# Tuning a nanobody against a cyclase strand and its neighbouring helices

A phenylalanine on a β-strand sits in the middle of this site, flanked by helices and a loop of small residues. The target is a cyclase from Actinomycetota, possibly one domain of it, and the binder is a nanobody. None of this is measured: both structures and outcomes are computed.

Target sequence: MSTLLAIRHNVADFSVWRVSYDRAATIRATHGCTADSVFRSAEYPNDVFVTHEFPSHAQASAFVADPQLHKLMEVAGVASAPRFEIFDRA

Starting nanobody: EVQLQASGGGLVQAGGSLRLSCAASGSSINLYEMAWYRQSPGKERELVAKSWFGVTEYADSVKGRFTISNDAAKNTVDLQMNSLKPEDTAVYYCNAEPLVRGDSRGEPPDVWGQGTQVTVSS

The two are predicted to dock like this:
Amino acid sequence: MSTLLAIRHNVADFSVWRVSYDRAATIRATHGCTADSVFRSAEYPNDVFVTHEFPSHAQASAFVADPQLHKLMEVAGVASAPRFEIFDRA
Amino acid sequence: EVQLQASGGGLVQAGGSLRLSCAASGSSINLYEMAWYRQSPGKERELVAKSWFGVTEYADSVKGRFTISNDAAKNTVDLQMNSLKPEDTAVYYCNAEPLVRGDSRGEPPDVWGQGTQVTVSS
């Protein structure tokens, strides 16, 4: 069974944000993330949609709550409060 | 479900300071966008400050005077209020809005703490 974490937010500068996103790979790995993808809105390129897969809902929730993630996103230039959605694979 | 308890209100003279504290239990504040609102008699509740992922936002009327801060270890969200003015007199409310909005296991509700009265005399 796997869990999808979907993340939507604006960024101030995608290239700056992408550097911080890539540095978060360690935090993702700590929580057991098995796959991630980054998408940009064609109409609004600073509106980003991100997916992560985790083995469980508990691991996805722990990732969202991780203080190290919060510190990294602070400097990443996230320009809107992130929206998170968590779904289990059917 | 998170529960919020606000404290620290009181009577203070203009130019003075107060620190409000919002203690959360039942869940981590890191799963929420945390905020302070205030409401004066006869007016609508208005946003004072909010915090999400270490990013802070303030109402124009309080910028430079108020500071919101999260302490994940204590699970608290504080509002440091400096240079208080009579127009800051209001009931202050702590609020938590879930960062996880679509959850297959149930979405947590928006939560409000009880108000704490701040009165600033001339």

Numbering is sequential along each chain, with no antibody scheme. Every residue from His57 to Asp88 named here is the target's, and all others are the binder's. Each variant is compared with the working design, the best so far.

## CDR3 along the strand

The first variant combines G102D and D103Y. Gly102 makes a backbone hydrogen bond to target Ile86, and Asp103 hydrogen-bonds to His57. Following these substitutions, the nanobody is predicted to bind more strongly, and both enter the working design.

Asp102 takes over the His57 bond. Tyr103 lies against Phe87, hydrogen-bonds to Arg83 and Glu85, and joins Arg101 in backbone bonding to Ile86. Better strand pairing probably outweighs the contacts Asn30 loses in CDR1.

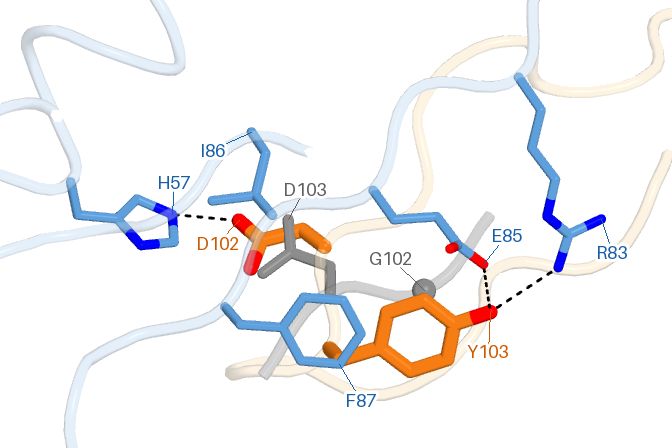
G102D and D103Y beside His57, Arg83, Glu85, Ile86 and Phe87, with old side chains gray, new ones orange and target residues blue. Each close-up shows one of several predicted models, with close polar atoms joined by dashes; the text follows the consensus of the predictions, so the two can differ.

Next come L99Y and D102E. Leu99 touches Pro82 and pairs with the Phe84 backbone, while Asp102 holds His57. As a result of the pair, predicted affinity is lost. Tyr99 keeps the Phe84 pairing, but Glu102 finds no lasting partner and the backbone bonds to Ile86 disappear. Glutamate's extra carbon may fit this loop poorly.

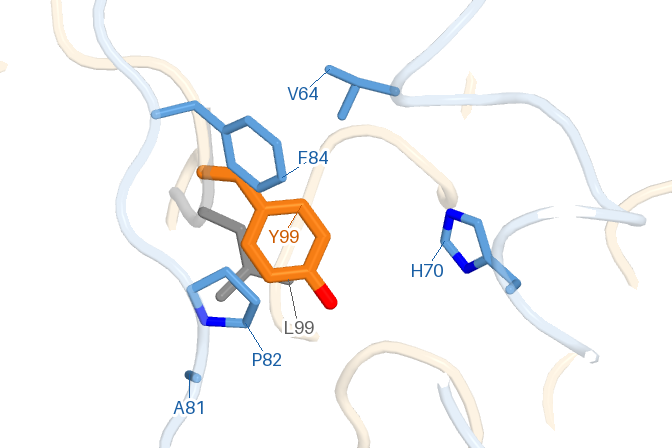
L99Y near Val64, His70, Ala81, Pro82 and Phe84.

## The helix face and the strand beside it

F53N removes a CDR2 ring lying among target His70, Met73, Pro82 and Phe84, while Y103L replaces the tyrosine on Phe87. What this variant does to predicted binding is essentially nothing, so the working design stands. Asn53 hydrogen-bonds to the His70 backbone, and Leu103 keeps the Phe87 contact without the side-chain hydrogen bonds. Either both rings are dispensable here, or the effects cancel.

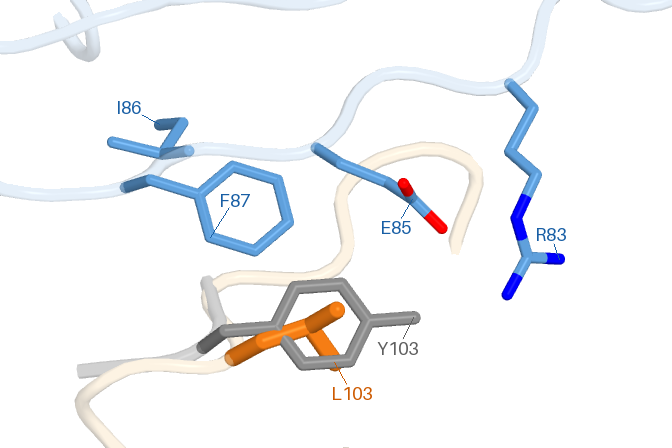
Y103L beside Arg83, Glu85, Ile86 and Phe87.

L31R and L99I replace the leucines touching target Ala65 and Pro82, respectively. For this pair, modelled binding is lower. Arg31 settles on nothing, Ile99 shifts toward Phe84, and Trp52 leaves Val78, Ala79 and Ser80 in the target loop. A charged side chain likely suits the small nonpolar alanine poorly, though isoleucine's branching could also contribute.

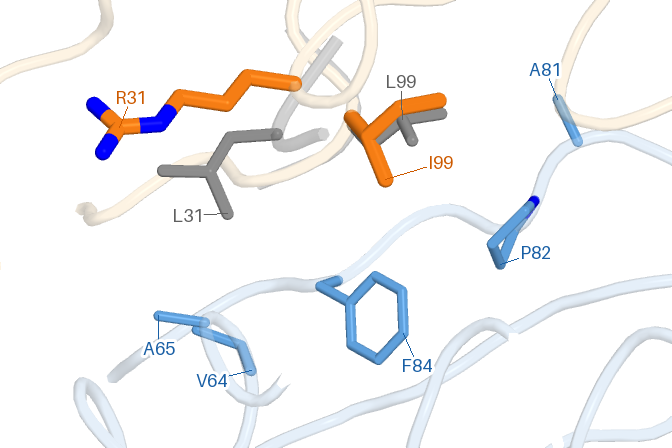
L31R and L99I near Val64, Ala65, Ala81, Pro82 and Phe84.

E33N changes a residue that only grazes target Ala81, and D102E again lengthens the His57 partner. Predicted affinity here is severely compromised. Asn33 makes no persistent contact. Glu102 does reach His57 this time, yet the Ile86 backbone bonds vanish again, suggesting that holding the histidine is not enough without the strand pairing.

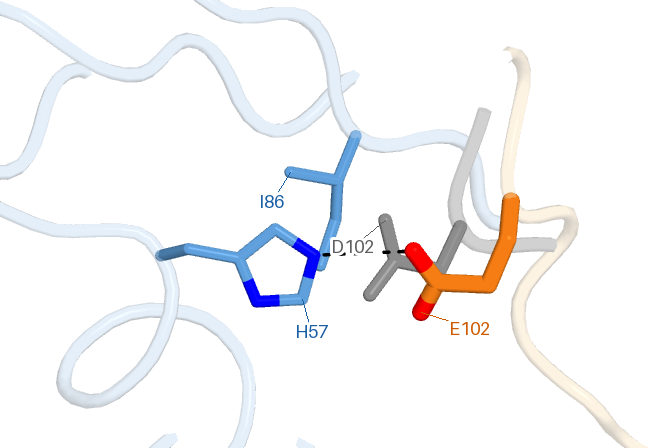
D102E beside His57 and Ile86.

F53L shrinks the ring between the helix and Phe84, and L99N makes the Pro82 contact polar. Following these substitutions, the binder is expected to bind more weakly. Leu53 retains only His70, Asn99 gives up Pro82, and Trp52 slides from the target loop toward Met73. Thinner nonpolar coverage around the proline is a plausible cause.

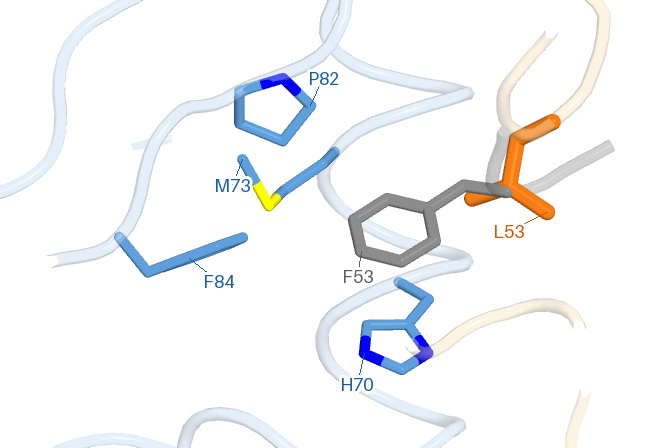
F53L among His70, Met73, Pro82 and Phe84.

F53Y and L99R enlarge those same two residues, both of which touch Pro82. As a result, a great deal of predicted affinity is lost. Tyr53 moves out to His70 and Lys71, and Trp52 again leaves Val78 through Ser80. Arg99 hydrogen-bonds to the Ala81 and Pro82 backbone but sits near target Arg83, so repulsion may compound the displacement of CDR2.

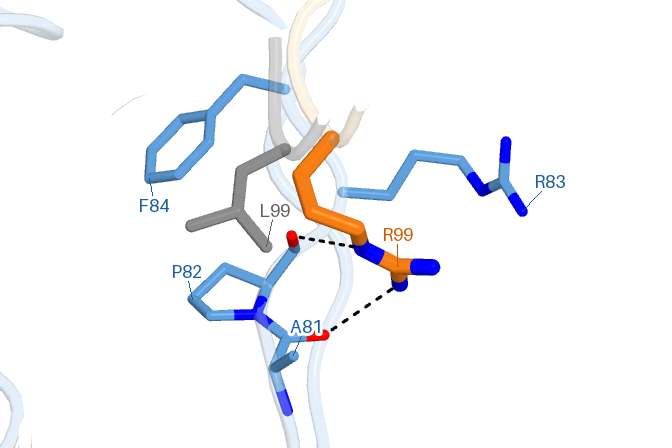
L99R beside Ala81, Pro82, Arg83 and Phe84.

E33R reverses the charge at the edge of Ala81, and F53L again trims the ring against Met73 and Phe84. What this does to modelled binding is reduce it sharply. Arg33 still only brushes Ala81, Leu53 keeps just His70, and Trp52 loses the same loop residues. Its displacement may matter, while the contacts reveal little about the charge reversal.

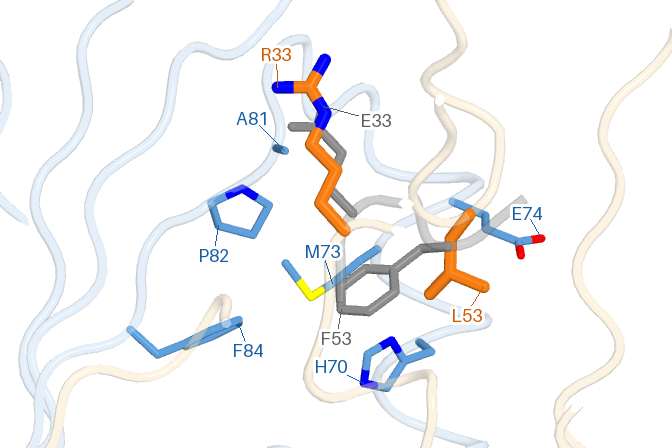
E33R and F53L near His70, Met73, Glu74, Ala81, Pro82 and Phe84.

F53G deletes that ring entirely, while S104R lengthens a serine that skims target His57, Ile86 and Asp88. For this variant, predicted binding is higher, and both substitutions join the working design.

Arg104 rests against His57. Gly53 makes almost no contact, but Trp52 gains Met73 while keeping Val78 and Ser80, and Leu99 gains Phe84. The neighbours seem to cover part of the vacated surface, although neither substitution can be credited alone.

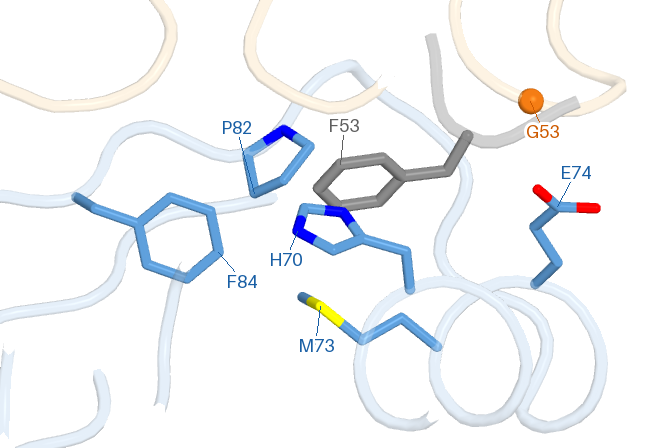
F53G beside His70, Met73, Glu74, Pro82 and Phe84.

## The alanine-rich loop and the CDR3 tip

V55W enlarges the valine on target Ala79, and R104Y replaces the arginine on His57. As a result of these, computed affinity falls. Trp55 adds Ser80, but Tyr104 hardly reaches His57. The wider loop contact apparently cannot make up for the looser hold on the histidine.

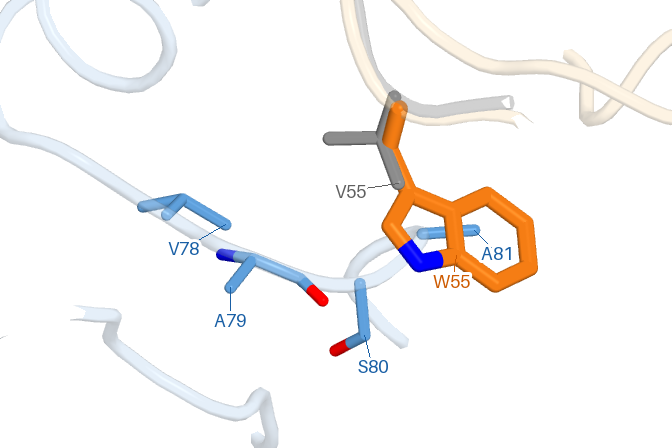
V55W beside Val78, Ala79, Ser80 and Ala81.

W52Q removes the indole spanning Met73 and the target loop, and Y103G removes the ring on Phe87. Predicted affinity is badly compromised. The model no longer places the nanobody reliably, so there are no new contacts to interpret. Stripping large nonpolar surfaces from both CDRs probably leaves too little to anchor it.

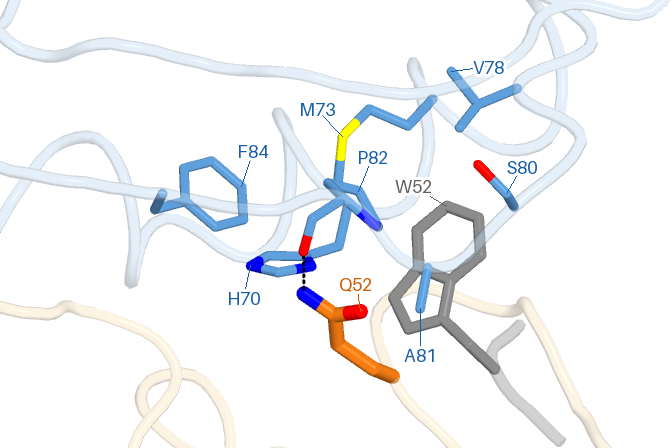
W52Q with His70, Met73, Val78, Ser80, Ala81, Pro82 and Phe84.

V55Y and Y103L change the residues on Ala79 and Phe87, respectively. Following them, the nanobody is modelled to bind more weakly. Tyr55 adds Ser80 and Leu103 still meets Phe87, so the contacts do not explain the drop. Both aromatics tried at 55 appear in weaker variants, which tentatively argues against bulk there.

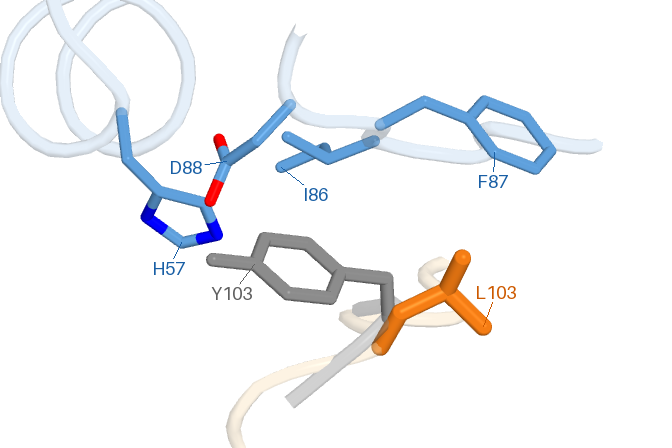
Y103L near His57, Ile86, Phe87 and Asp88.

## Charged residues around the site

G54D adds an acid where glycine grazes target Glu74, and L99R replaces a leucine now covering Ala81, Pro82 and Phe84. What the pair does to expected binding is reduce it. Asp54 sits close to Glu74 and likely repels it. Arg99 again bonds to the loop backbone, but its side chain leaves Phe84, and Trp52 loses Met73.

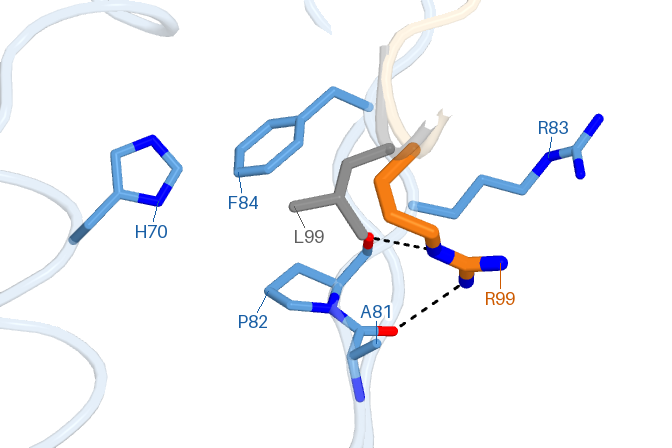
L99R near His70, Ala81, Pro82, Arg83 and Phe84.

E33G removes a side chain now resting on Ala81, and R101S shortens one lying along Arg83 and Glu85. For these, predicted binding is lower. Gly33 loses its contact, and Ser101 keeps only the backbone bonds to Phe84 and Ile86. Relieving the like-charge pairing with Arg83 seems not to repay the lost packing.

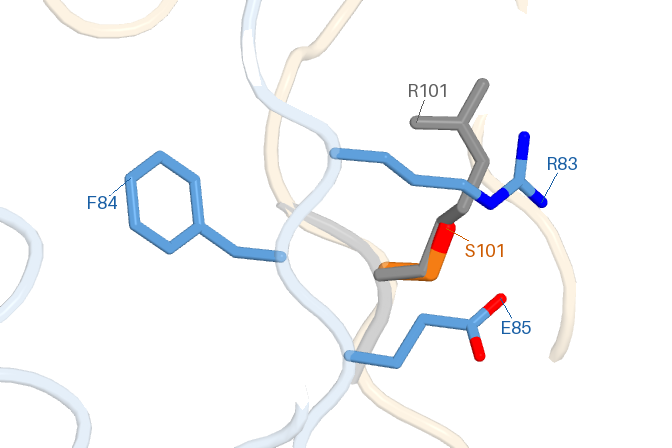
R101S beside Arg83, Phe84 and Glu85.

W52F shrinks the ring bridging Met73 and the loop, while R104S returns the His57 contact to serine. Modelled affinity is heavily compromised. Phe52 keeps Ala81 and Pro82 and meets His70, but loses Met73, Val78 and Ser80. Ser104 hydrogen-bonds to Asp88 instead. Phenylalanine is probably too small to span what tryptophan does.

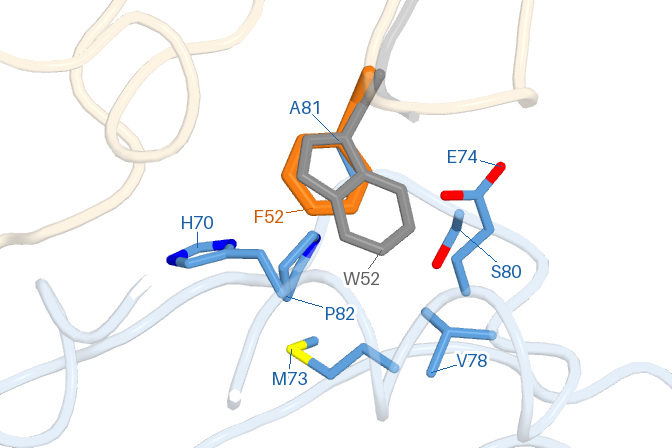
W52F among His70, Met73, Glu74, Val78, Ser80, Ala81 and Pro82.

G53D replaces the glycine skirting Glu74, with R104S again removing the arginine from His57. Following this pair, binding is predicted to weaken. Ser104 hydrogen-bonds to His57, but Asp53 presses against Glu74 and Trp52 loses Met73. As with Asp54, acid facing acid is a likely cost.

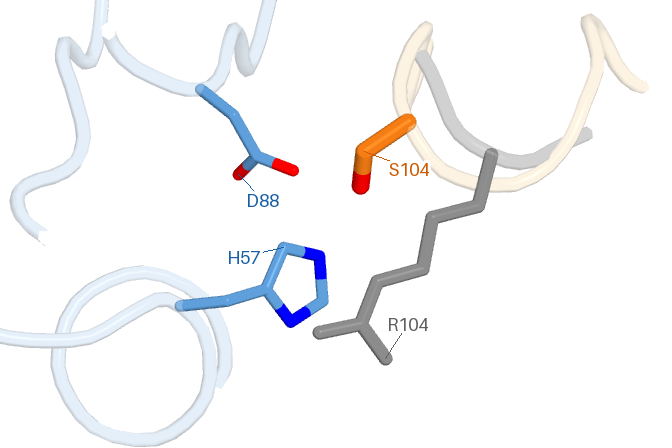
R104S beside His57 and Asp88.

## The helix contacts and the end of the strand

L31F enlarges the leucine on target Ala65, and D102L replaces the aspartate bonded to His57. As a result, much predicted affinity is lost. Phe31 still touches Ala65, but Leu102 cannot make the side-chain hydrogen bond, Arg104 leaves His57, and Arg101 loses its Ile86 backbone bond. This suggests that Asp102 helps organise the whole CDR3 tip.

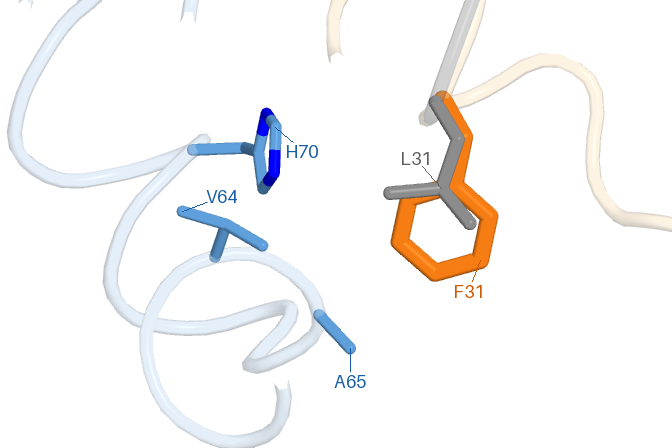
L31F near Val64, Ala65 and His70.

G53F restores the ring where glycine skirts Glu74, and Y103D restores the acid in place of the tyrosine on Phe87. The predicted effect on binding is a steep reduction. Phe53 regains its old contacts while Trp52 loses Met73. Asp103 touches Phe87 and bonds to the Ile86 and Asp88 backbone, but its charge lies near Asp88, a probable penalty.

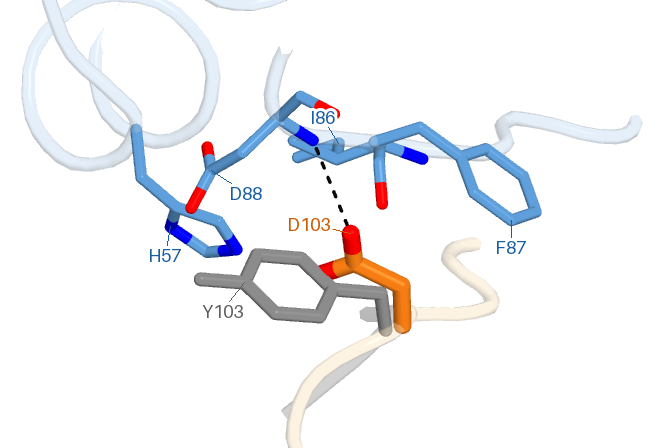
Y103D beside His57, Ile86, Phe87 and Asp88.

## What the target wants

The best design overall carries F53G, G102D, D103Y and S104R. It is predicted to bind far better than the start, with a confidently modelled interface.

Final nanobody: EVQLQASGGGLVQAGGSLRLSCAASGSSINLYEMAWYRQSPGKERELVAKSWGGVTEYADSVKGRFTISNDAAKNTVDLQMNSLKPEDTAVYYCNAEPLVRDYRRGEPPDVWGQGTQVTVSS

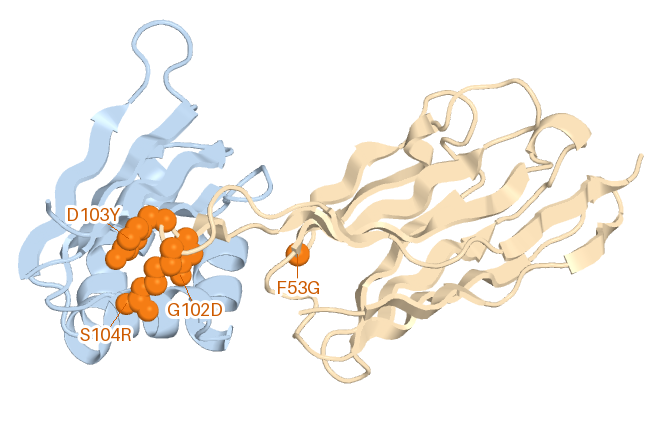
The final complex, with the target pale blue, the binder pale orange and side chains that differ from the start shown as orange spheres.

Because substitutions came in pairs, preferences at single positions remain inferences. The predictions favor a CDR3 that pairs with the target backbone at Phe84 and Ile86, with nonpolar Leu99 and Val100 against Phe84 and the long Arg101 along Arg83 and Glu85. At the tip, they favor a short acid at 102 and arginine at 104 for His57, and tyrosine at 103 for Phe87.

In CDR2, they favor tryptophan at 52 bridging Met73 and the target loop, glycine beside it at 53, and a compact valine at 55 on Ala79. In CDR1, Leu31 and Glu33 are best left on Ala65 and Ala81. They disfavor acids facing Glu74 or Asp88, polar or charged replacements for Leu99, a smaller residue at 52, and anything that loosens the pairing with Ile86.